The target was Trafficking protein particle complex subunit 2-like protein from Rhabditida, with the sequence: MVISVAIITKESSPLYLNVSEKESSREFDIQMFIYCSLDIVDEKVFGANKTLELYLGPLISDQNFKSFGYVTSTNVKMIIVTEVGDISLKDQDIRSMFKRLHSAYCNSLSNPFYVPGQLIKSKVLDETVKEIFAT

The starting binder was a nanobody (VHH) of 120 residues, with the sequence: QVQLQESGGGLVQAGGSLRLSCAASGSISGVKAQGWYRQAPGKQRELVAAIFRSGITLYANSVKGRFTISRDNAANTVYLQMNSLKPEDTAVYYCNVRTLTGGGRLPSYWGQGTQVTVSS

Modelled complex:
Amino acid sequence: MVISVAIITKESSPLYLNVSEKESSREFDIQMFIYCSLDIVDEKVFGANKTLELYLGPLISDQNFKSFGYVTSTNVKMIIVTEVGDISLKDQDIRSMFKRLHSAYCNSLSNPFYVPGQLIKSKVLDETVKEIFAT
Amino acid sequence: QVQLQESGGGLVQAGGSLRLSCAASGSISGVKAQGWYRQAPGKQRELVAAIFRSGITLYANSVKGRFTISRDNAANTVYLQMNSLKPEDTAVYYCNVRTLTGGGRLPSYWGQGTQVTVSS
């Protein structure tokens, strides 16, 4: 089950963070897990990058959570957090979720009132993330 | 493999201040995050503050503006400066460290806890 989605700048500032309502009591633990995951994104991107693929795959896990990474060509980082041991979510499902998330992110940037670097307020992004949580 | 030594708890009147310390030793090369949790009687343990290897900090809403987490990298020690203390801050405070190990695992290590009591 997907429990959180984050979009984070190259400078590690959040642009979007959503935690599923079922996990809202653990929001800060989930944020801690996301920020720990960012170091692994940097290692995969800067550690002699042998592939141009945007999807990074699994990043880290603990007894509760597992994270997956994706990075755009402009170094925007996307993190999906799942329950650990969820065998119903295959790698291809996560790849599909990131493609949908990336598309919604790009759509949010076409708002002429959006100021780059600030939190994204986008109905399309919120709806996309709700669909990801329902999967 | 990581040993945590906490200090600085105690009894203080409302409005007062305390500073907690947590020194980490042992296999500390993989440390990615250091922080403080607390558990009041009859409540779940909750995150209070965390500091990451990048220098980013997180705070629970209930402590924001009153508590400050900081780190001395040379001593591998984190501090929690607690100002404007309230009776609802009364809890056992636990130091927590997250380390990255092989296979992409991120285990936690916990201190023994230190009591903070804020009297009215």

The site centred on a helical stretch of the target from Phe28 to Glu43, where hydrophobic Met32, Tyr35 and Cys36 lay between acidic Asp29 and Asp39. It also took in the strand from Leu59 to Ser61 and the loop residues Ser12 and Asp62. The nanobody covered the helix with CDR1, CDR2 and part of its framework, while CDR3 reached the strand. Residues are numbered sequentially along each chain, without an antibody numbering scheme.

All structures and binding outcomes described here were computed predictions, and none was measured. Each mutant was compared with the parent sequence, meaning the best design at that point.

Taken on its own, p.Ala33Thr appeared to disfavor binding in the prediction. Ala33, in CDR1, only grazed the target's Met32 and Cys36, and threonine came no closer to packing on them. A branched, polar side chain may have been a poor match for this nonpolar patch, although the contacts showed no clear cause.

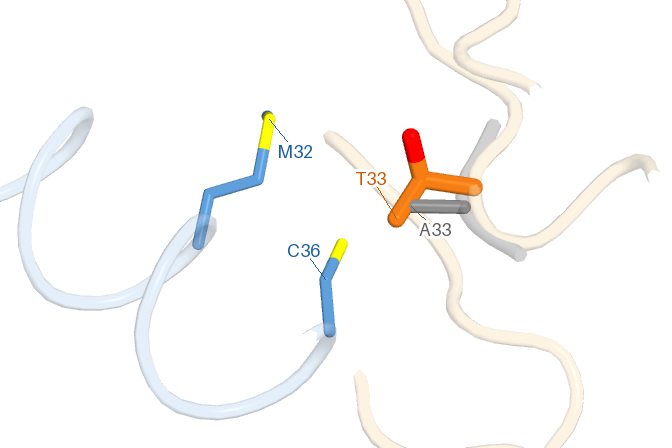
Close-up of p.Ala33Thr beside target Met32 and Cys36, with the old side chain in gray, the new one in orange and target residues in blue. Each close-up shows one of several predicted models, with close polar atoms joined by dashes; the text follows the consensus of the predictions, so the two can differ.

The mutation p.Leu58Tyr was predicted to render the binder less potent than the parent sequence. Leu58, in CDR2, had packed against the target's Gln31. Tyrosine hydrogen-bonded to that residue instead and packed on Tyr35. The new bond evidently did not pay for the exchange, perhaps because a long, rigid ring fitted the helix less comfortably than leucine.

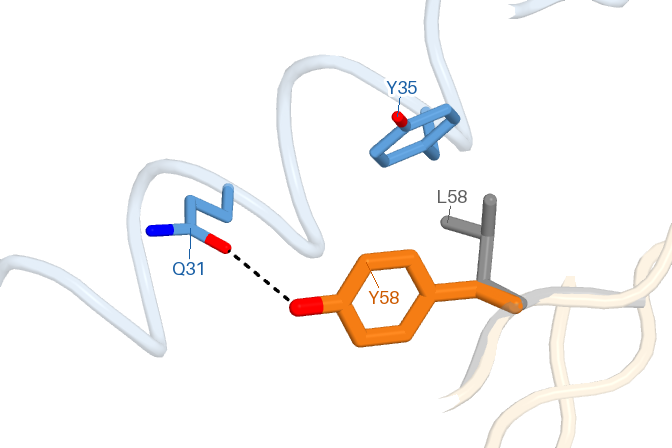
Close-up of p.Leu58Tyr with target Gln31 and Tyr35, the old binder overlaid on the new pose.

For this binder, p.Ser54Asn was predicted to help binding. Ser54, in CDR2, had made no lasting contact with the target, whereas asparagine formed a hydrogen bond with the target's Ser12. Its extra length probably brought a polar group within reach of that loop. This mutant became the parent sequence.

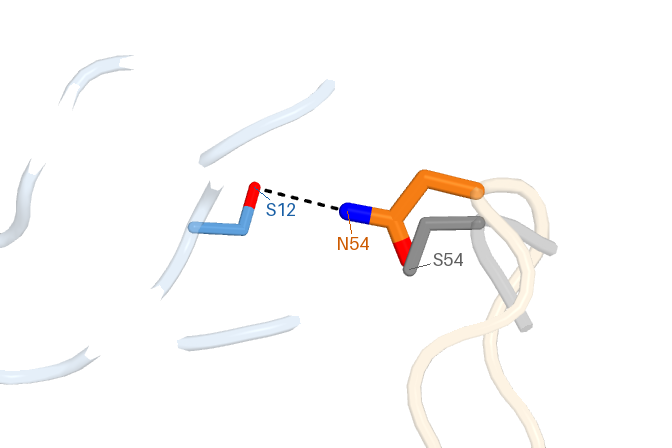
Close-up of p.Ser54Asn with target Ser12.

For p.Leu106His, the computed verdict was a large loss. Leu106, in CDR3, had lain against the target's Phe33, Cys36 and Ile60 while its backbone hydrogen-bonded to the backbone of Ser61. The mutant could not be placed on the target with confidence, so its contacts were unknown. A polar imidazole was presumably a poor replacement for leucine in this hydrophobic space between helix and strand.

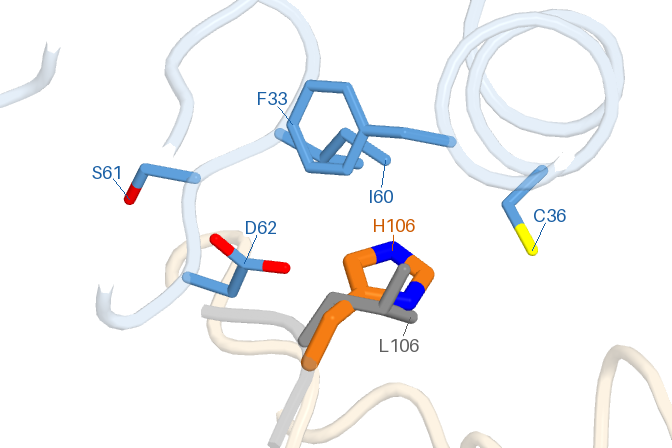
Close-up of p.Leu106His with target Phe33, Cys36, Ile60, Ser61 and Asp62.

Bearing the p.Ala50Leu substitution, the binder was expected to bind much less strongly. Ala50, in CDR2, had only just reached the target's Met32, and leucine packed against it. Added hydrophobic contact is often useful, but Met32 was already approached by the binder's Phe52 and Arg98. The larger side chain may have overfilled the space left between the two proteins.

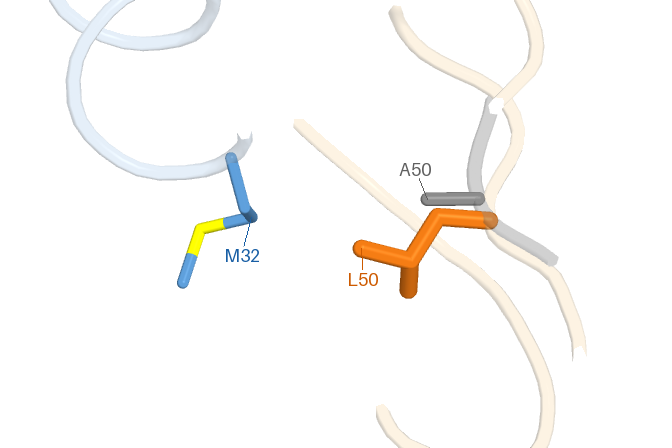
Close-up of p.Ala50Leu with target Met32.

The model suggested that p.Leu100Asp together with p.Gly104Asp left affinity far lower than before. Both lay in CDR3. Leu100 had brushed the target's Ile40 and Ile60, while aspartate found no consistent partner. Asp104 kept the backbone pairing with target Ser61 and added another hydrogen bond to it, but the binder's Lys32 no longer packed on Cys36 and Asp39. Extra negative charge may have been unwelcome near an acidic surface, though the loss could not be assigned to either mutation.

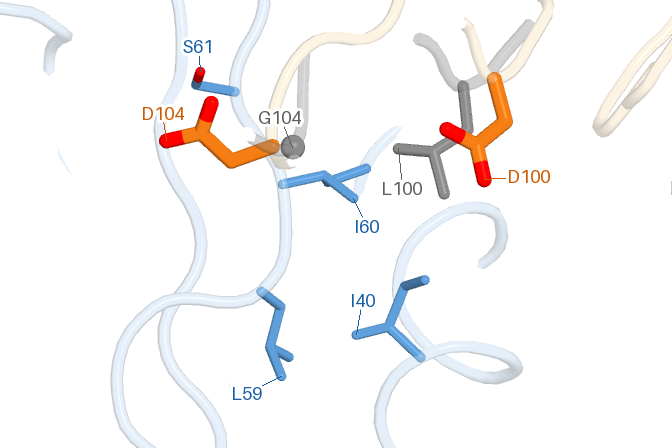
Close-up of p.Leu100Asp and p.Gly104Asp with target Ile40, Leu59, Ile60 and Ser61.

Taken together, p.Phe52Met and p.Gly104Pro appeared binding-neutral in the prediction. Phe52, in CDR2, had covered the target's Met32, Tyr35 and Cys36, and methionine retained Met32 and Tyr35. Pro104 preserved the backbone bond to Ser61, presumably through its carbonyl, since proline has no amide hydrogen. The binder's Ala33 gained packing on Met32, and its Tyr37 on Asp29 and Met32. Either both mutations were harmless or their effects cancelled, and neither was kept.

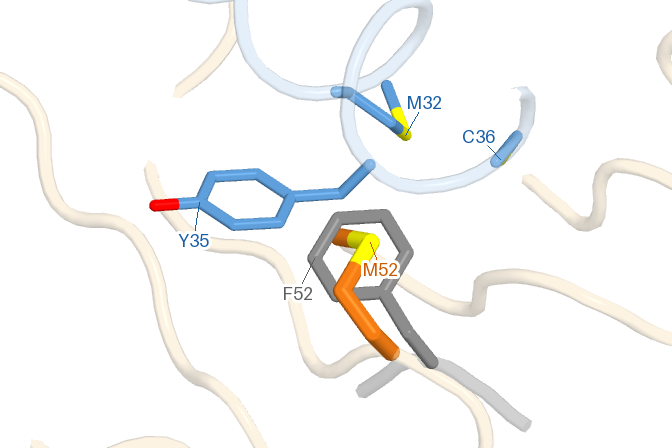
Close-up of p.Phe52Met with target Met32, Tyr35 and Cys36.

The mutation p.Lys32Leu was predicted to render the binder more potent than the parent sequence. Lys32, in CDR1, had packed on the target's Cys36 and Asp39 and formed salt bridges with Asp39 and Glu43. Leucine kept the packing and gave up the charge pairing. Exposed salt bridges often contribute little because water competes for both partners, so a compact hydrophobic group beside Cys36 may have been worth more. This mutant became the parent sequence.

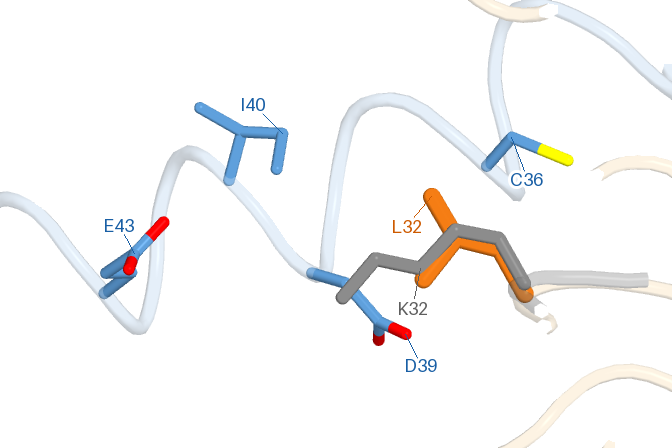
Close-up of p.Lys32Leu with target Cys36, Asp39, Ile40 and Glu43.

For this binder, p.Ala33Val combined with p.Arg105Ile was predicted to hinder binding. Ala33 now packed on the target's Met32, and valine extended that contact to Cys36. In CDR3, isoleucine merely skimmed target Ser61, as arginine had. Elsewhere, the binder's Leu32 lost its packing on Asp39, and Leu106 its packing on Ile60. The result echoed the threonine mutant and was consistent with crowding by a branched residue at position 33, but a cost from Ile105 could not be excluded.

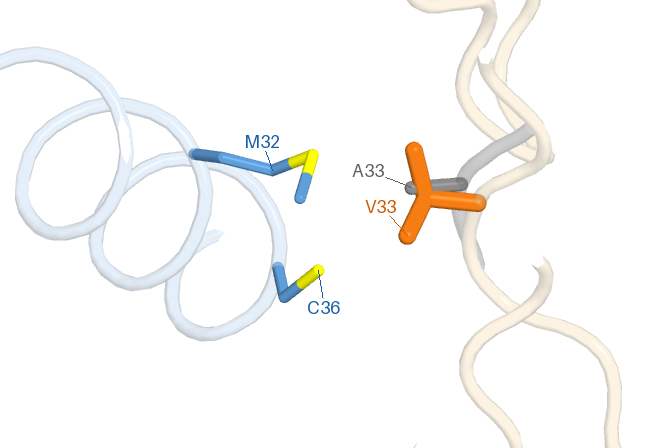
Close-up of p.Ala33Val with target Met32 and Cys36.

For p.Leu58Ser, the computed verdict was a loss. In this parent sequence Leu58 rested on the target's Phe28 and Gln31, and serine held on to neither. The binder's Leu100 also stopped packing on Ile40. With both serine and tyrosine faring worse, position 58 seemed to need a nonpolar side chain of intermediate size.

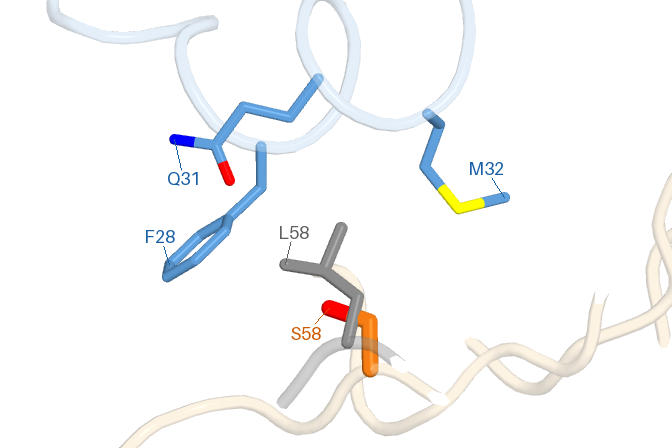
Close-up of p.Leu58Ser with target Phe28, Gln31 and Met32.

Bearing the p.Arg53Leu substitution, the binder was expected to bind less strongly. Arg53, in CDR2, had both packed against the target's Asp39 and formed a salt bridge with it. Leucine kept only the packing, while the binder's Leu32 lost contact with Asp39 and Leu100 with Ile40. With Lys32 already replaced, a positive charge at position 53 may have been needed to complement this acidic end of the helix.

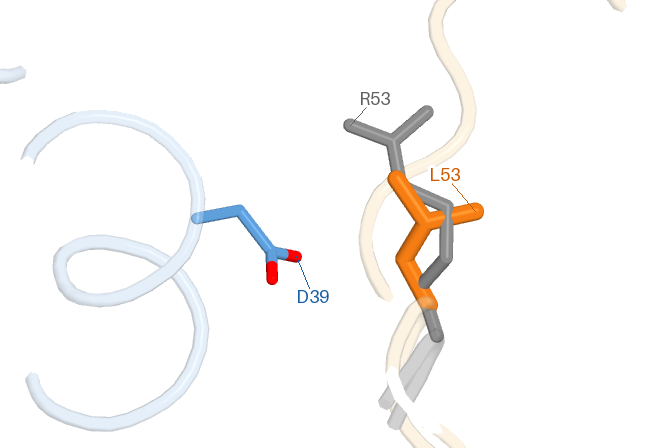
Close-up of p.Arg53Leu with target Asp39.

The model suggested that p.Asn54Asp left affinity about where it was. Aspartate hydrogen-bonded to the target's Ser12 just as asparagine had. The two side chains are similar in length and can both accept a bond from a hydroxyl, so reach seemed to matter more here than charge. The parent sequence kept Asn54.

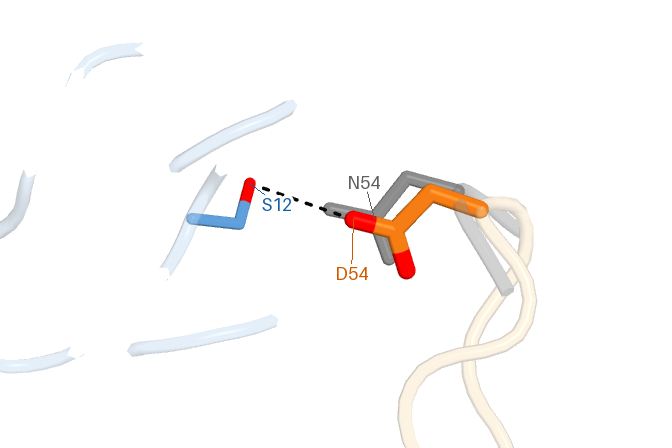
Close-up of p.Asn54Asp with target Ser12.

Taken together, p.Leu32Phe and p.Gly104Gln appeared to disfavor binding strongly in the prediction. Leu32 had packed on the target's Cys36 and Asp39, whereas phenylalanine lay on Asp39 and Ile40, away from the cysteine. Gln104 maintained the backbone bond to target Ser61. The ring may have been too bulky for the place leucine occupied, or glutamine may have strained the CDR3 loop. This mutant could not separate those possibilities.

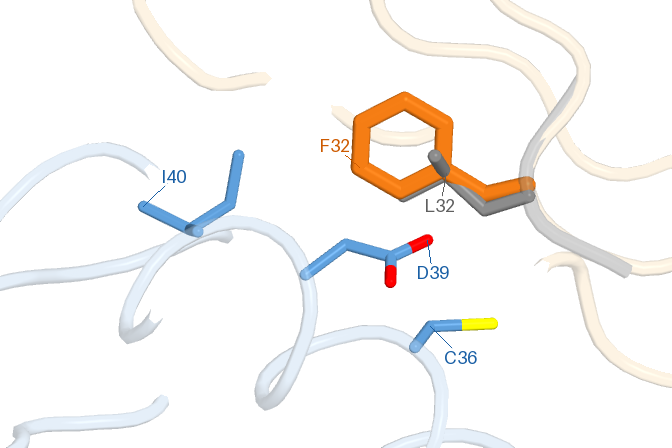
Close-up of p.Leu32Phe with target Cys36, Asp39 and Ile40.

The mutation p.Arg105His was predicted to leave the binder about as potent as the parent sequence. Arg105 had made only glancing contact with the target's Ser61. Histidine packed on Asp62, while the binder's Leu100 lost its packing on Ile40. The arginine side chain apparently contributed little that histidine could not replace, and the mutation was not adopted.

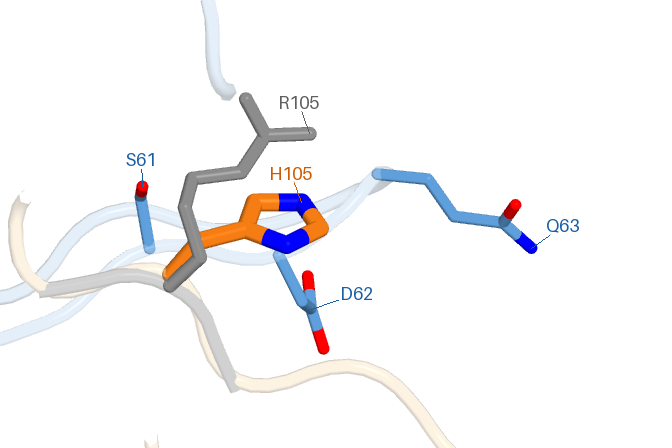
Close-up of p.Arg105His with target Ser61, Asp62 and Gln63.

For this binder, p.Arg53Lys was predicted to be binding-neutral. Lysine still packed against the target's Asp39, although it did not reproduce the salt bridge made by arginine. Since leucine had also lacked that bridge and had fared worse, a positive charge near the acidic patch probably mattered more than one particular ion pair. Arg53 was retained.

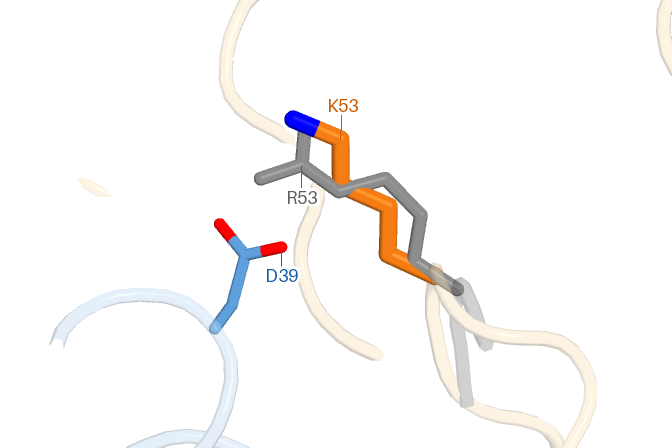
Close-up of p.Arg53Lys with target Asp39.

For p.Phe52Met together with p.Thr99Lys, the computed verdict was a gain. Methionine again kept the target's Met32 and Tyr35 and released Cys36. Position 99, in CDR3, had no persistent target contact as either threonine or lysine. The binder's Leu47 gained packing on Asp29 and Met32, and Leu58 exchanged Gln31 for Met32, while Leu100 left Ile40 and Leu106 left Phe33.

Flexible methionine may have let the binder settle around target Met32, and lysine may have acted through the loop's shape or overall charge. Neither mutation had been tried alone, and Met52 had earlier been part of a neutral pair, so neither could take the credit. Both were carried into the new parent sequence.

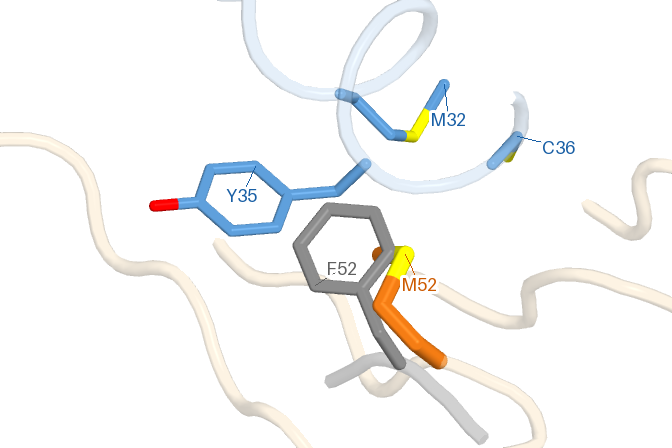
Close-up of p.Phe52Met with target Met32, Tyr35 and Cys36.

Bearing the p.Arg105Lys substitution, the binder was expected to bind with essentially unchanged strength. Lysine, like arginine, made only slight contact with the target's Ser61. Together with the histidine mutant, this suggested a peripheral position with some freedom in its side chain. The parent sequence kept Arg105.

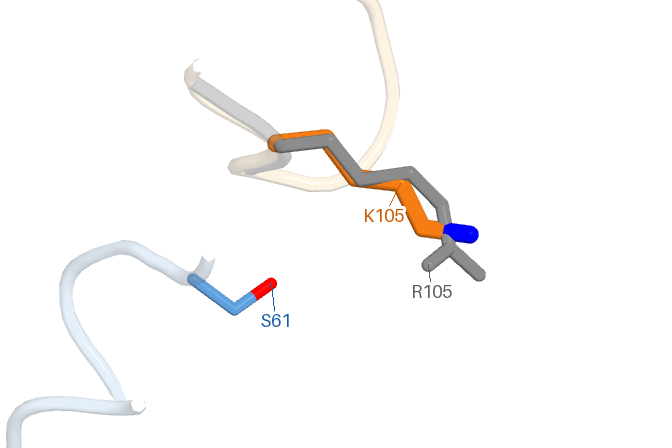
Close-up of p.Arg105Lys with target Ser61.

The model suggested that p.Leu58Tyr, made in this later parent sequence, left affinity far lower than before. Leu58 had come to pack on the target's Phe28, Met32 and Tyr35. Tyrosine kept only Tyr35 and hydrogen-bonded to the backbone of Ser12. The binder's Glu46 gained packing on Phe28 and Arg98 on Cys36, but Tyr37 lost its hydrogen bond to Asp29, Leu47 its packing on Asp29, and Arg53 its salt bridge with Glu43. Such widespread changes suggested that the ring had shifted the binder on the helix, possibly at greater cost now that leucine was more fully engaged.

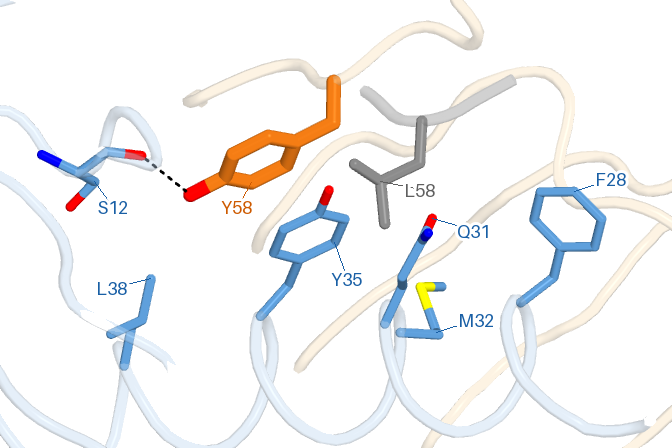
Close-up of p.Leu58Tyr with target Ser12, Phe28, Gln31, Met32, Tyr35 and Leu38.

The best design overall carried p.Lys32Leu, p.Phe52Met, p.Ser54Asn and p.Thr99Lys. It was predicted to bind far better than the starting nanobody, with a confidently modelled interface, and had the sequence: QVQLQESGGGLVQAGGSLRLSCAASGSISGVLAQGWYRQAPGKQRELVAAIMRNGITLYANSVKGRFTISRDNAANTVYLQMNSLKPEDTAVYYCNVRKLTGGGRLPSYWGQGTQVTVSS

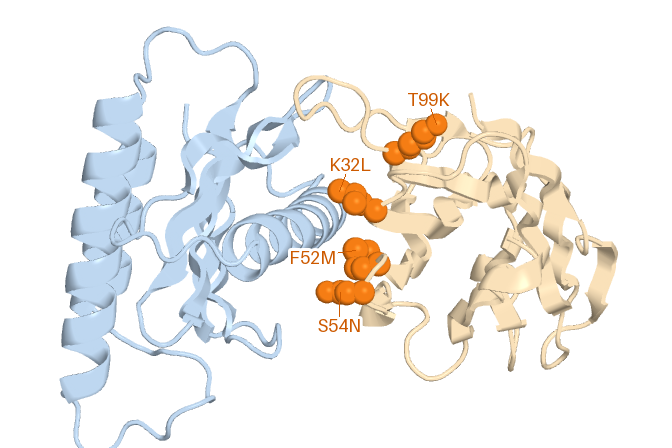
The whole final complex, with the target in pale blue, the binder in pale orange and the side chains that differ from the start as orange spheres.

Against this target, the predictions favored closely fitted nonpolar side chains along the helix. Target Met32 was the focus, contacted by the binder's Ala33, Leu47, Ala50, Met52, Leu58 and Arg98. Leucine suited position 58, across Phe28, Met32 and Tyr35, and positions 32 and 106, which both packed on Cys36. Positions 33 and 50 did best as alanine.

Polar contacts surrounded this core. The binder's Tyr37 hydrogen-bonded to Asp29, Arg98 paired with Asp62, and the backbones of Gly104 and Leu106 bonded to Ser61. The predictions favored arginine or lysine at position 53, facing Asp39 and Glu43. They also favored asparagine or aspartate at position 54, although the bond to Ser12 was not among the final design's contacts. Position 105 accepted arginine, lysine or histidine.

The predictions argued against added bulk at positions 33 and 50, tyrosine or serine at 58, histidine at 106 and leucine at 53. Aspartates at 100 and 104, and Phe32 with Gln104, were disfavored as pairs. A new contact was no guarantee of improvement, and the favored side chains generally seemed to be those that filled the available space without displacing their neighbors.